Substitutions in a nanobody against a Fulvivirga DUF6624 protein

The target was a DUF6624 domain-containing protein from Fulvivirga.

Target sequence: MNRYFFLVLILFFACSNNIETSQLQGGDQNGLNIIAYTVDCDQVRFYLEEALRVDQGVRNGEIDMSMEEVDAANQALFYSIMQCCGADKIVGAGDQATRAAFFITQHAPLEFQLEYVNLFKEWSKEGIISPSTFVLMVDRIRLRQGKTQLYGSQISTDESGVSKLSPIDDLDKVRARRDSLFMEPLEDYVARFGVTLE

Starting nanobody, numbered sequentially rather than by an antibody scheme: QVQLQESGGGLVQAGGSLRLSCAASGSNFSIFSAGWYRQAPGKEREFVAAIDSGGSASYADSVKGRFTISRDNAKNTVYLQMNSLKPEDTAVYYCAVIRAEEPDLEYWGQGTQVTVSS

Structure prediction before any mutation:
């Protein structure tokens, strides 16, 4: 029996895009603890458009499903697509697919966000997603790391319904960063949430 | 799916008043910040007023003192009381809701025409 035949059998469960995998074990080297499953790369558009629909539907109260279960399933799907098909298949599937990939990651645990933030940075540089979309993830990651925001994109709402701009160090620097990306002025952005800056 | 329906638009003389209403369905309205925006012909859509779930409001400078936003969470409704109307207030007025924690989940109404004659 040919030794290449044995290696093909081992890789069948994690997709066989790369026979020379550094490790043949469950989970990701970055500690995501997600096991990739085989996906049909010709169906990526369908899978991600459906994932986007349920991601947004549970958040707006349209779909009565567990948000935690939806998010976990979507993360496993996106991870499996990345392992089996690669990012170019997502880009080729169109704007709704790239939007799905972004929101799945935006709604994921910090480790998942850190794994993929550079993908979305490159997509922003290439015009696949807007800078104003990408900075939503940057600011959320920073806040989750105990840091202040760079772009002022994150707003929190307390138990009484009062909205506040999440922590920033220097308003003028945030304004300048937003201006350099041709983003909506900070005051106009926060006003949409009933927030007024002094 | 969140659906928003505006009402209360129409034709009014300068100096007059109108009250706009926006009824929400298909979601828990109380989790959203709600707002009014307007678009005049040939111009970009602009912010008018917004109110968070706790009742704190913000206003565009051009409408401060003339317009008042309010909400009734029990009725899933946001209101815009427009007083001392001017011809430059003529526009299609849109209701929108947005969550602070998820600003990418924006939902918009179809708009209602307000025409202020001089």
């Amino acid at each position: 029996m040919n030794r290449y035949f044995f290696l093909v059998l081992i890789l069948f469960f994690a997709c066989s895009n790369n026979i020379e995998t550094s490790q043949l074990q469950g989970g990701d080297q970055n500690g995501l603890n997600i096991i990739a499953y085989t996906v049909d790369c010709d169906q990526v558009r369908f899978y991600l458009e459906e994932a986007l629909r349920v991601d947004q539907g549970v958040r707006n109260g349209e779909i009565d499903m567990s948000m935690e279960e939806v998010d976990a399933a979507n993360q496993a799907l996106f991870y499996s697509i990345m392992q089996c098909c690669g990012a170019d298949k997502i880009v080729g599937a169109g704007d709704q697919a790239t939007r799905a990939a972004f929101f799945i990651t935006q709604h994921a645990p910090l480790e998942f966000q850190l794994e993929y933030v550079n993908l979305f940075k490159e997509w922003s540089k290439e015009g696949i997603i807007s800078p104003s979309t990408f900075v939503l993830m940057v600011d959320r990651i920073r806040l989750r790391q105990g840091k202040t925001q760079l772009y002022g994109s994150q707003i929190s709402t307390d138990e009484s319904g009062v909205s506040k701009l999440s922590p920033i160090d220097d308003l003028d620097k945030v304004r300048a960063r937003r201006d350099s990306l041709f983003m909506e002025p900070l005051e106009d952005y926060v006003a949409r949430f009933g927030v007024t800056l002094e | 799916q969140v659906q928003l329906q505006e009402s209360g638009g129409g034709l009014v003389q300068a100096g007059g008043s109108l009250r706009l209403s926006c009824a929400a369905s298909g979601s828990n309205f109380s989790i959203f910040s709600a707002g009014w925006y307007r678009q005049a012909p040939g111009k970009e859509r602009e912010f008018v007023a917004a109110i968070d779930s706790g009742g704190s409001a913000s206003y565009a400078d051009s409408v401060k003192g003339r317009f008042t936003i309010s909400r009734d969470n029990a009725k899933n409704t946001v209101y815009l009381q427009m007083n001392s109307l001017k011809p430059e207030d003529t526009a299609v007025y849109y209701c929108a809701v947005i969550r602070a924690e998820e600003p990418d989940l924006e939902y918009w109404g179809q708009g209602t025409q307000v025409t202020v004659s001089s």

All structures and binding outcomes here were predicted by computation, and none was measured in an experiment.

The first round, Ser53→Gly/Leu105→Ile, gave a design superior to the start by the score. In CDR2, Ser53 had only grazed the target's Thr157 and Gly161, whereas Gly53 formed a backbone-to-backbone hydrogen bond with Gly161. In CDR3, Ile105 kept the leucine's contact with target Gln56 and also reached target Phe103, a suitable partner for an aliphatic side chain. Binder Glu102 meanwhile came close to the like-charged target Asp55. The round did not separate the two substitutions, and both entered the template, the best design so far, on which the next round was built.

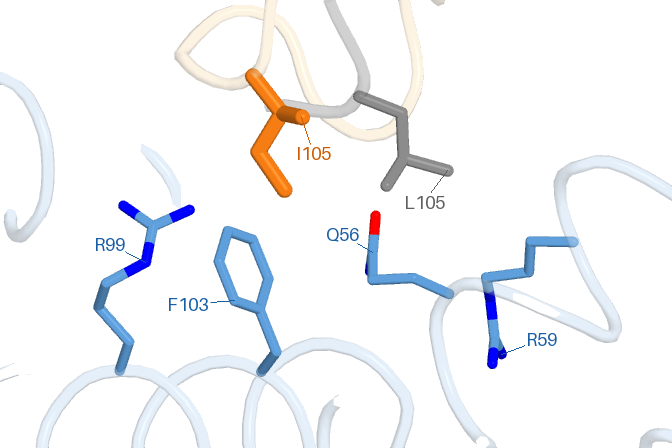
Leu105→Ile beside target Gln56, Arg59, Arg99 and Phe103, with the old side chain gray, the new one orange and target residues blue. The close-ups each come from a single predicted structure, whose polar contacts are dashed; the text counts only contacts that most of the models share.

Asp52→Trp, in round two, was predicted to be strongly deleterious. This CDR2 aspartate had rested against the target strand at Val162 and Ser163, hydrogen-bonding to the Ser163 backbone. With tryptophan the nanobody adopted a different pose, placing the ring against target Pro131, Ser132, Val135, Leu181 and Met183. The original site probably could not accommodate so large a group.

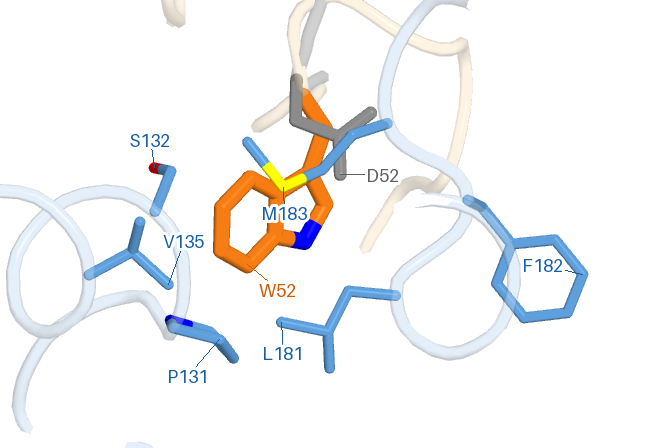
Asp52→Trp with target Pro131, Ser132, Val135, Leu181, Phe182 and Met183, the old binder overlaid on the new pose.

Round three tested Ser56→Gln/Ile98→Ala, which was computed to be highly unfavorable. Position 56 in CDR2 made only glancing contact before and after. Ile98 in CDR3 had lain against target Arg192 and Phe193, but alanine scarcely reached Arg192. The pose shifted, forming new contacts elsewhere while the binder's Ser33 left target Phe193 and its N-terminus lost hydrogen bonds to target Glu62. Lost packing at 98 seemed the likelier cause, though it was not tested alone.

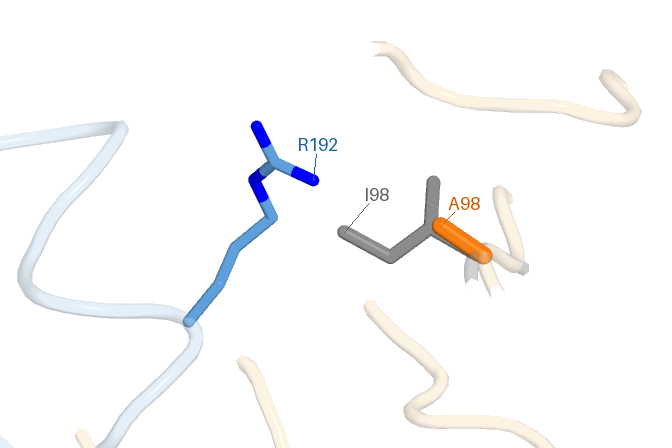
Ile98→Ala near target Arg192, the old binder overlaid on the new pose.

In round four, Ser33→Ala was predicted to be neutral and was not adopted. Either residue at this CDR1 position sat against target Phe193, suggesting that a small side chain sufficed without the hydroxyl.

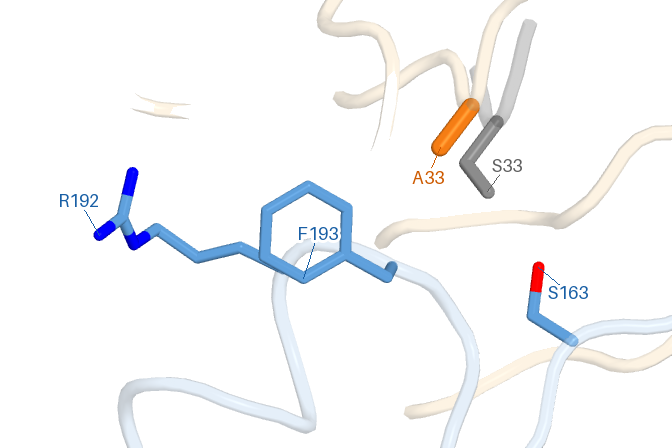
Ser33→Ala with target Ser163, Arg192 and Phe193.

Ile31→Trp made the fifth design inferior to the template by the score. The CDR1 isoleucine had only brushed target Arg59, and tryptophan found no stable partner, so the contacts did not explain the decline.

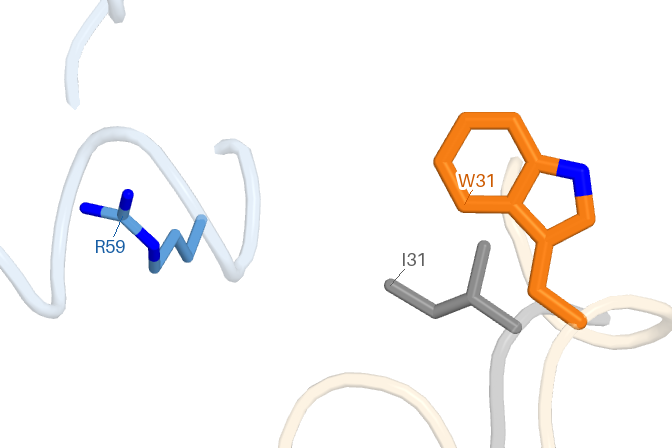
Ile31→Trp with target Arg59.

Round six, Ile105→Gly, was computed to be unfavorable. Removing the side chain gave up the packing against target Gln56 and Phe103, leaving a faint contact with target Arg99. Its CDR3 neighbors lost contacts too: Glu101 with target Arg140, Glu102 with target Arg59 and Asp104 with target Leu136. Flexible glycine may have loosened the whole stretch.

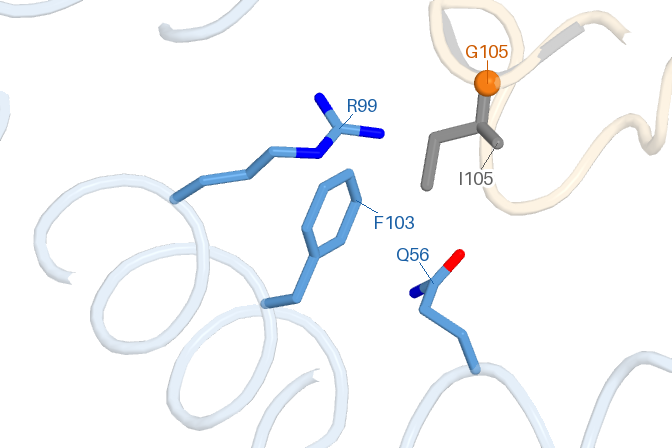
Ile105→Gly with target Gln56, Arg99 and Phe103.

The seventh round, Gly53→Asn/Asp104→Ala, was far inferior by the score. Asn53 kept the backbone bond to target Gly161 and also pressed against that residue. In CDR3, Ala104 touched target Phe103 but lacked the aspartate's hydrogen bond to target Thr133 and contact with Leu136. Despite new hydrogen bonds from binder Ser27 and Ser56, Ile105 lost target Phe103 and Glu102 lost its salt bridge. Crowding at 53, a shorter side chain at 104, or both could have been responsible.

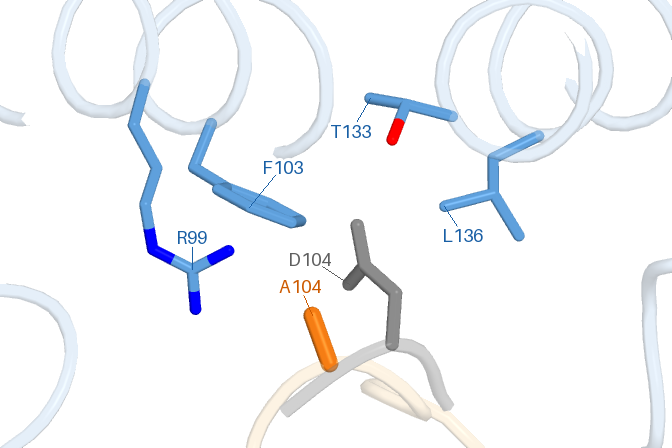
Asp104→Ala with target Arg99, Phe103, Thr133 and Leu136.

Gly53→His, made alone in round eight, was predicted to be severely deleterious. Histidine lay against target Thr157 and Gly161, and the backbone hydrogen bond to Gly161 disappeared. The ring probably kept the two main chains from approaching closely.

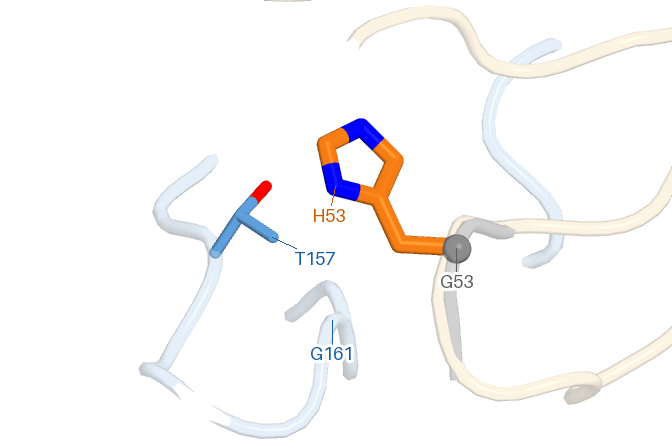
Gly53→His with target Thr157 and Gly161.

Round nine introduced Ile31→Leu/Asp104→Met and was computed to be favorable. Leu31 remained peripheral, skimming target Thr157, Asp158 and Glu159. Met104 gave up the hydrogen bond to target Thr133 and settled among target Phe102, Phe103, Thr133 and Leu136. A flexible, uncharged chain plausibly suited this largely hydrophobic patch better than a carboxylate, although the pairing left the credit uncertain. Both substitutions joined the template.

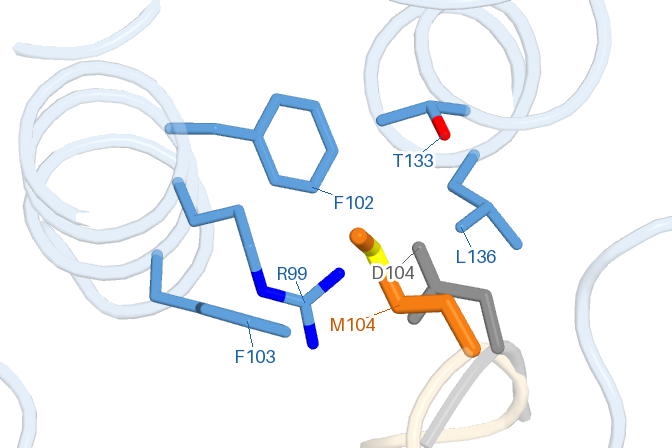
Asp104→Met with target Arg99, Phe102, Phe103, Thr133 and Leu136.

In round ten, Glu102→Asp was predicted to be beneficial and was carried forward. The shorter CDR3 acid retained the hydrogen bond to target His107 and the packing against His107 and Phe103. It remained near target Asp55 and lost the salt bridge to target Arg59, whose backbone gained a hydrogen bond from binder Asn28. These mixed changes did not clearly account for the gain.

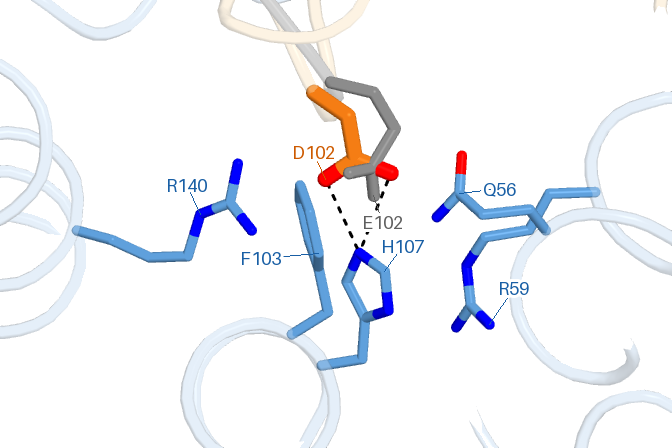
Glu102→Asp with target Gln56, Arg59, Phe103, His107 and Arg140.

The reversion Gly53→Ser in round eleven was about level with the template by the score, so glycine stayed. Serine now made the same backbone bond to target Gly161. The position thus appeared to accept either small residue, hinting that Ile105 had mattered more in the first round.

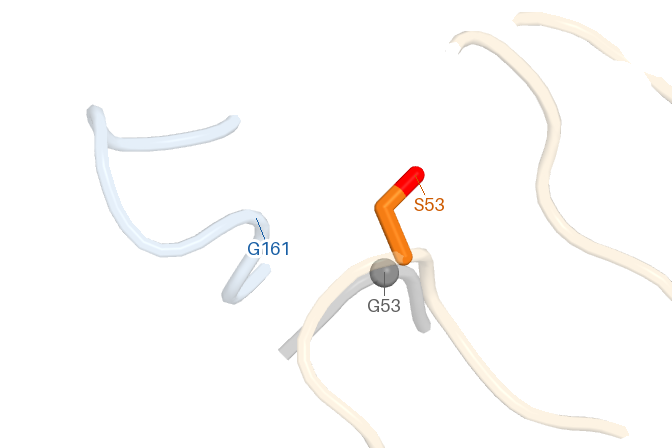
Gly53→Ser with target Gly161.

Ser33→Arg was computed to be highly unfavorable in round twelve. Serine had touched target Phe193 and hydrogen-bonded to its backbone, and arginine extended both kinds of contact to target Arg192. However, binder Asp52 lost its hold on target Ser163, and binder Asn28 its bond to target Arg59. Fitting in the long side chain apparently disturbed other parts of the interface.

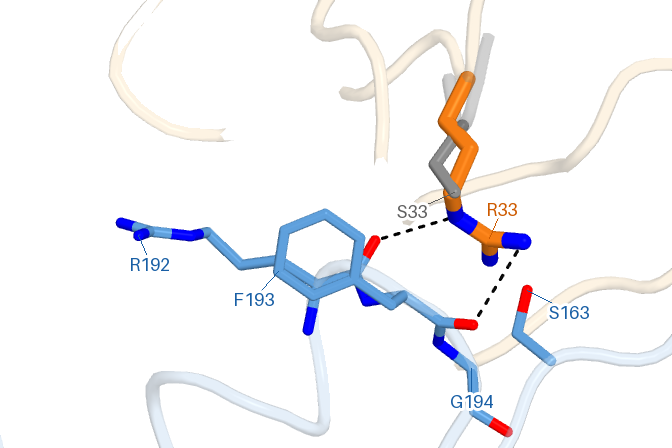
Ser33→Arg with target Ser163, Arg192, Phe193 and Gly194.

Round thirteen, Met104→Gln, was predicted to be neutral, and the template kept methionine. Glutamine maintained contact with target Phe103 and Leu136, though not with Phe102 or Thr133. An uncharged side chain of similar length seemed adequate even with a polar tip.

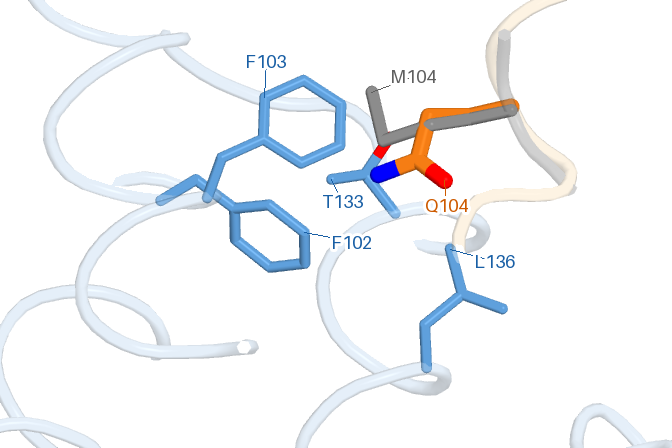
Met104→Gln with target Phe102, Phe103, Thr133 and Leu136.

With Ser58→Tyr, round fourteen was computed to be neither favorable nor unfavorable, and serine was retained. In CDR2, tyrosine still met target Ala191 and Gly194 and added Thr196. The serine's hydrogen bond to the Ala191 backbone was lost, as was binder Phe47's contact with target Arg192, so gains and losses may have canceled.

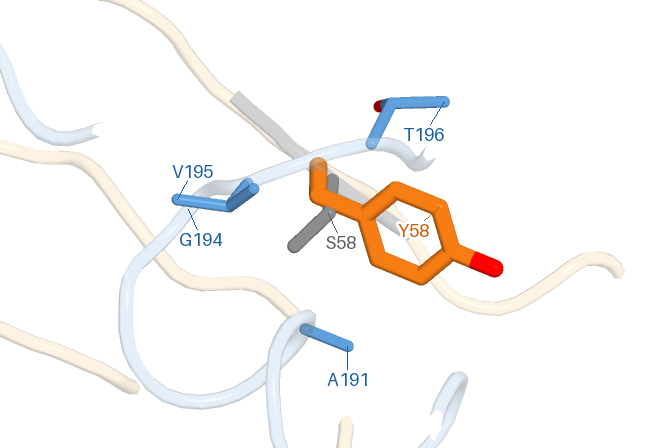
Ser58→Tyr with target Ala191, Gly194, Val195 and Thr196.

Glu101→Trp, in round fifteen, was inferior by the score. Tryptophan preserved this CDR3 position's backbone hydrogen bond to target Arg140 and leaned against that residue. It could not replace the salt bridge to target Arg59, which also lost contact with binder Arg99. Between two target arginines, a negative charge was probably worth more than aromatic surface.

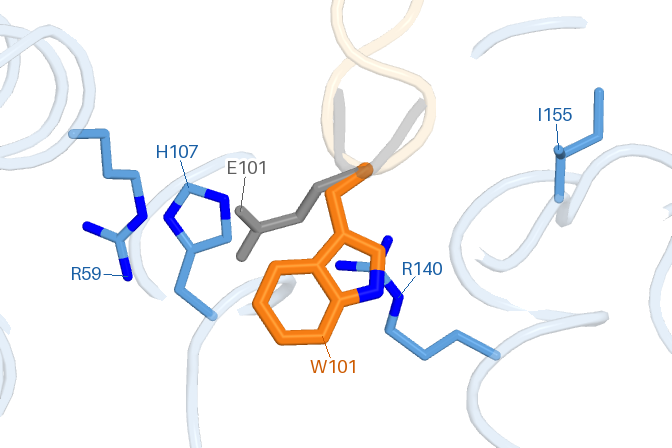
Glu101→Trp with target Arg59, His107, Arg140 and Ile155.

The best design overall was the template from round ten, carrying Ile31→Leu/Ser53→Gly/Glu102→Asp/Asp104→Met/Leu105→Ile. It was far superior to the start by the score, and its interface was predicted with confidence.

Final sequence: QVQLQESGGGLVQAGGSLRLSCAASGSNFSLFSAGWYRQAPGKEREFVAAIDGGGSASYADSVKGRFTISRDNAKNTVYLQMNSLKPEDTAVYYCAVIRAEDPMIEYWGQGTQVTVSS

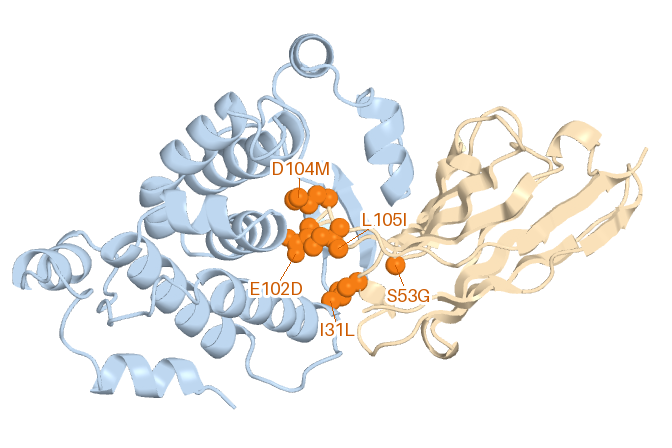
The whole final complex, with the target pale blue, the binder pale orange and side chains that differ from the start as orange spheres.

The predictions favored an interface carried mainly by CDR3. On the binder, that meant Ile98 against target Arg192 and Phe193, Glu101 paired with target Arg59, and a short acid at 102 beside target His107. A long uncharged residue at 104, methionine or glutamine, and isoleucine at 105 covered the patch around target Phe103. Binder Ala100 and Pro103 on target Phe193, and the salt bridge from binder Glu106 to target Arg192, were present in the first and final designs but were never varied.

Outside CDR3, the predictions favored serine or alanine at binder position 33, aspartate at 52 beside target Ser163, and glycine or serine at 53 beside target Gly161, while 58 tolerated serine or tyrosine. They argued against bulky side chains at 33, 52 and 53, tryptophan at 31 or 101, and glycine at 105. Alanine at 98 or 104 was also suspect, although each was tested only alongside another substitution.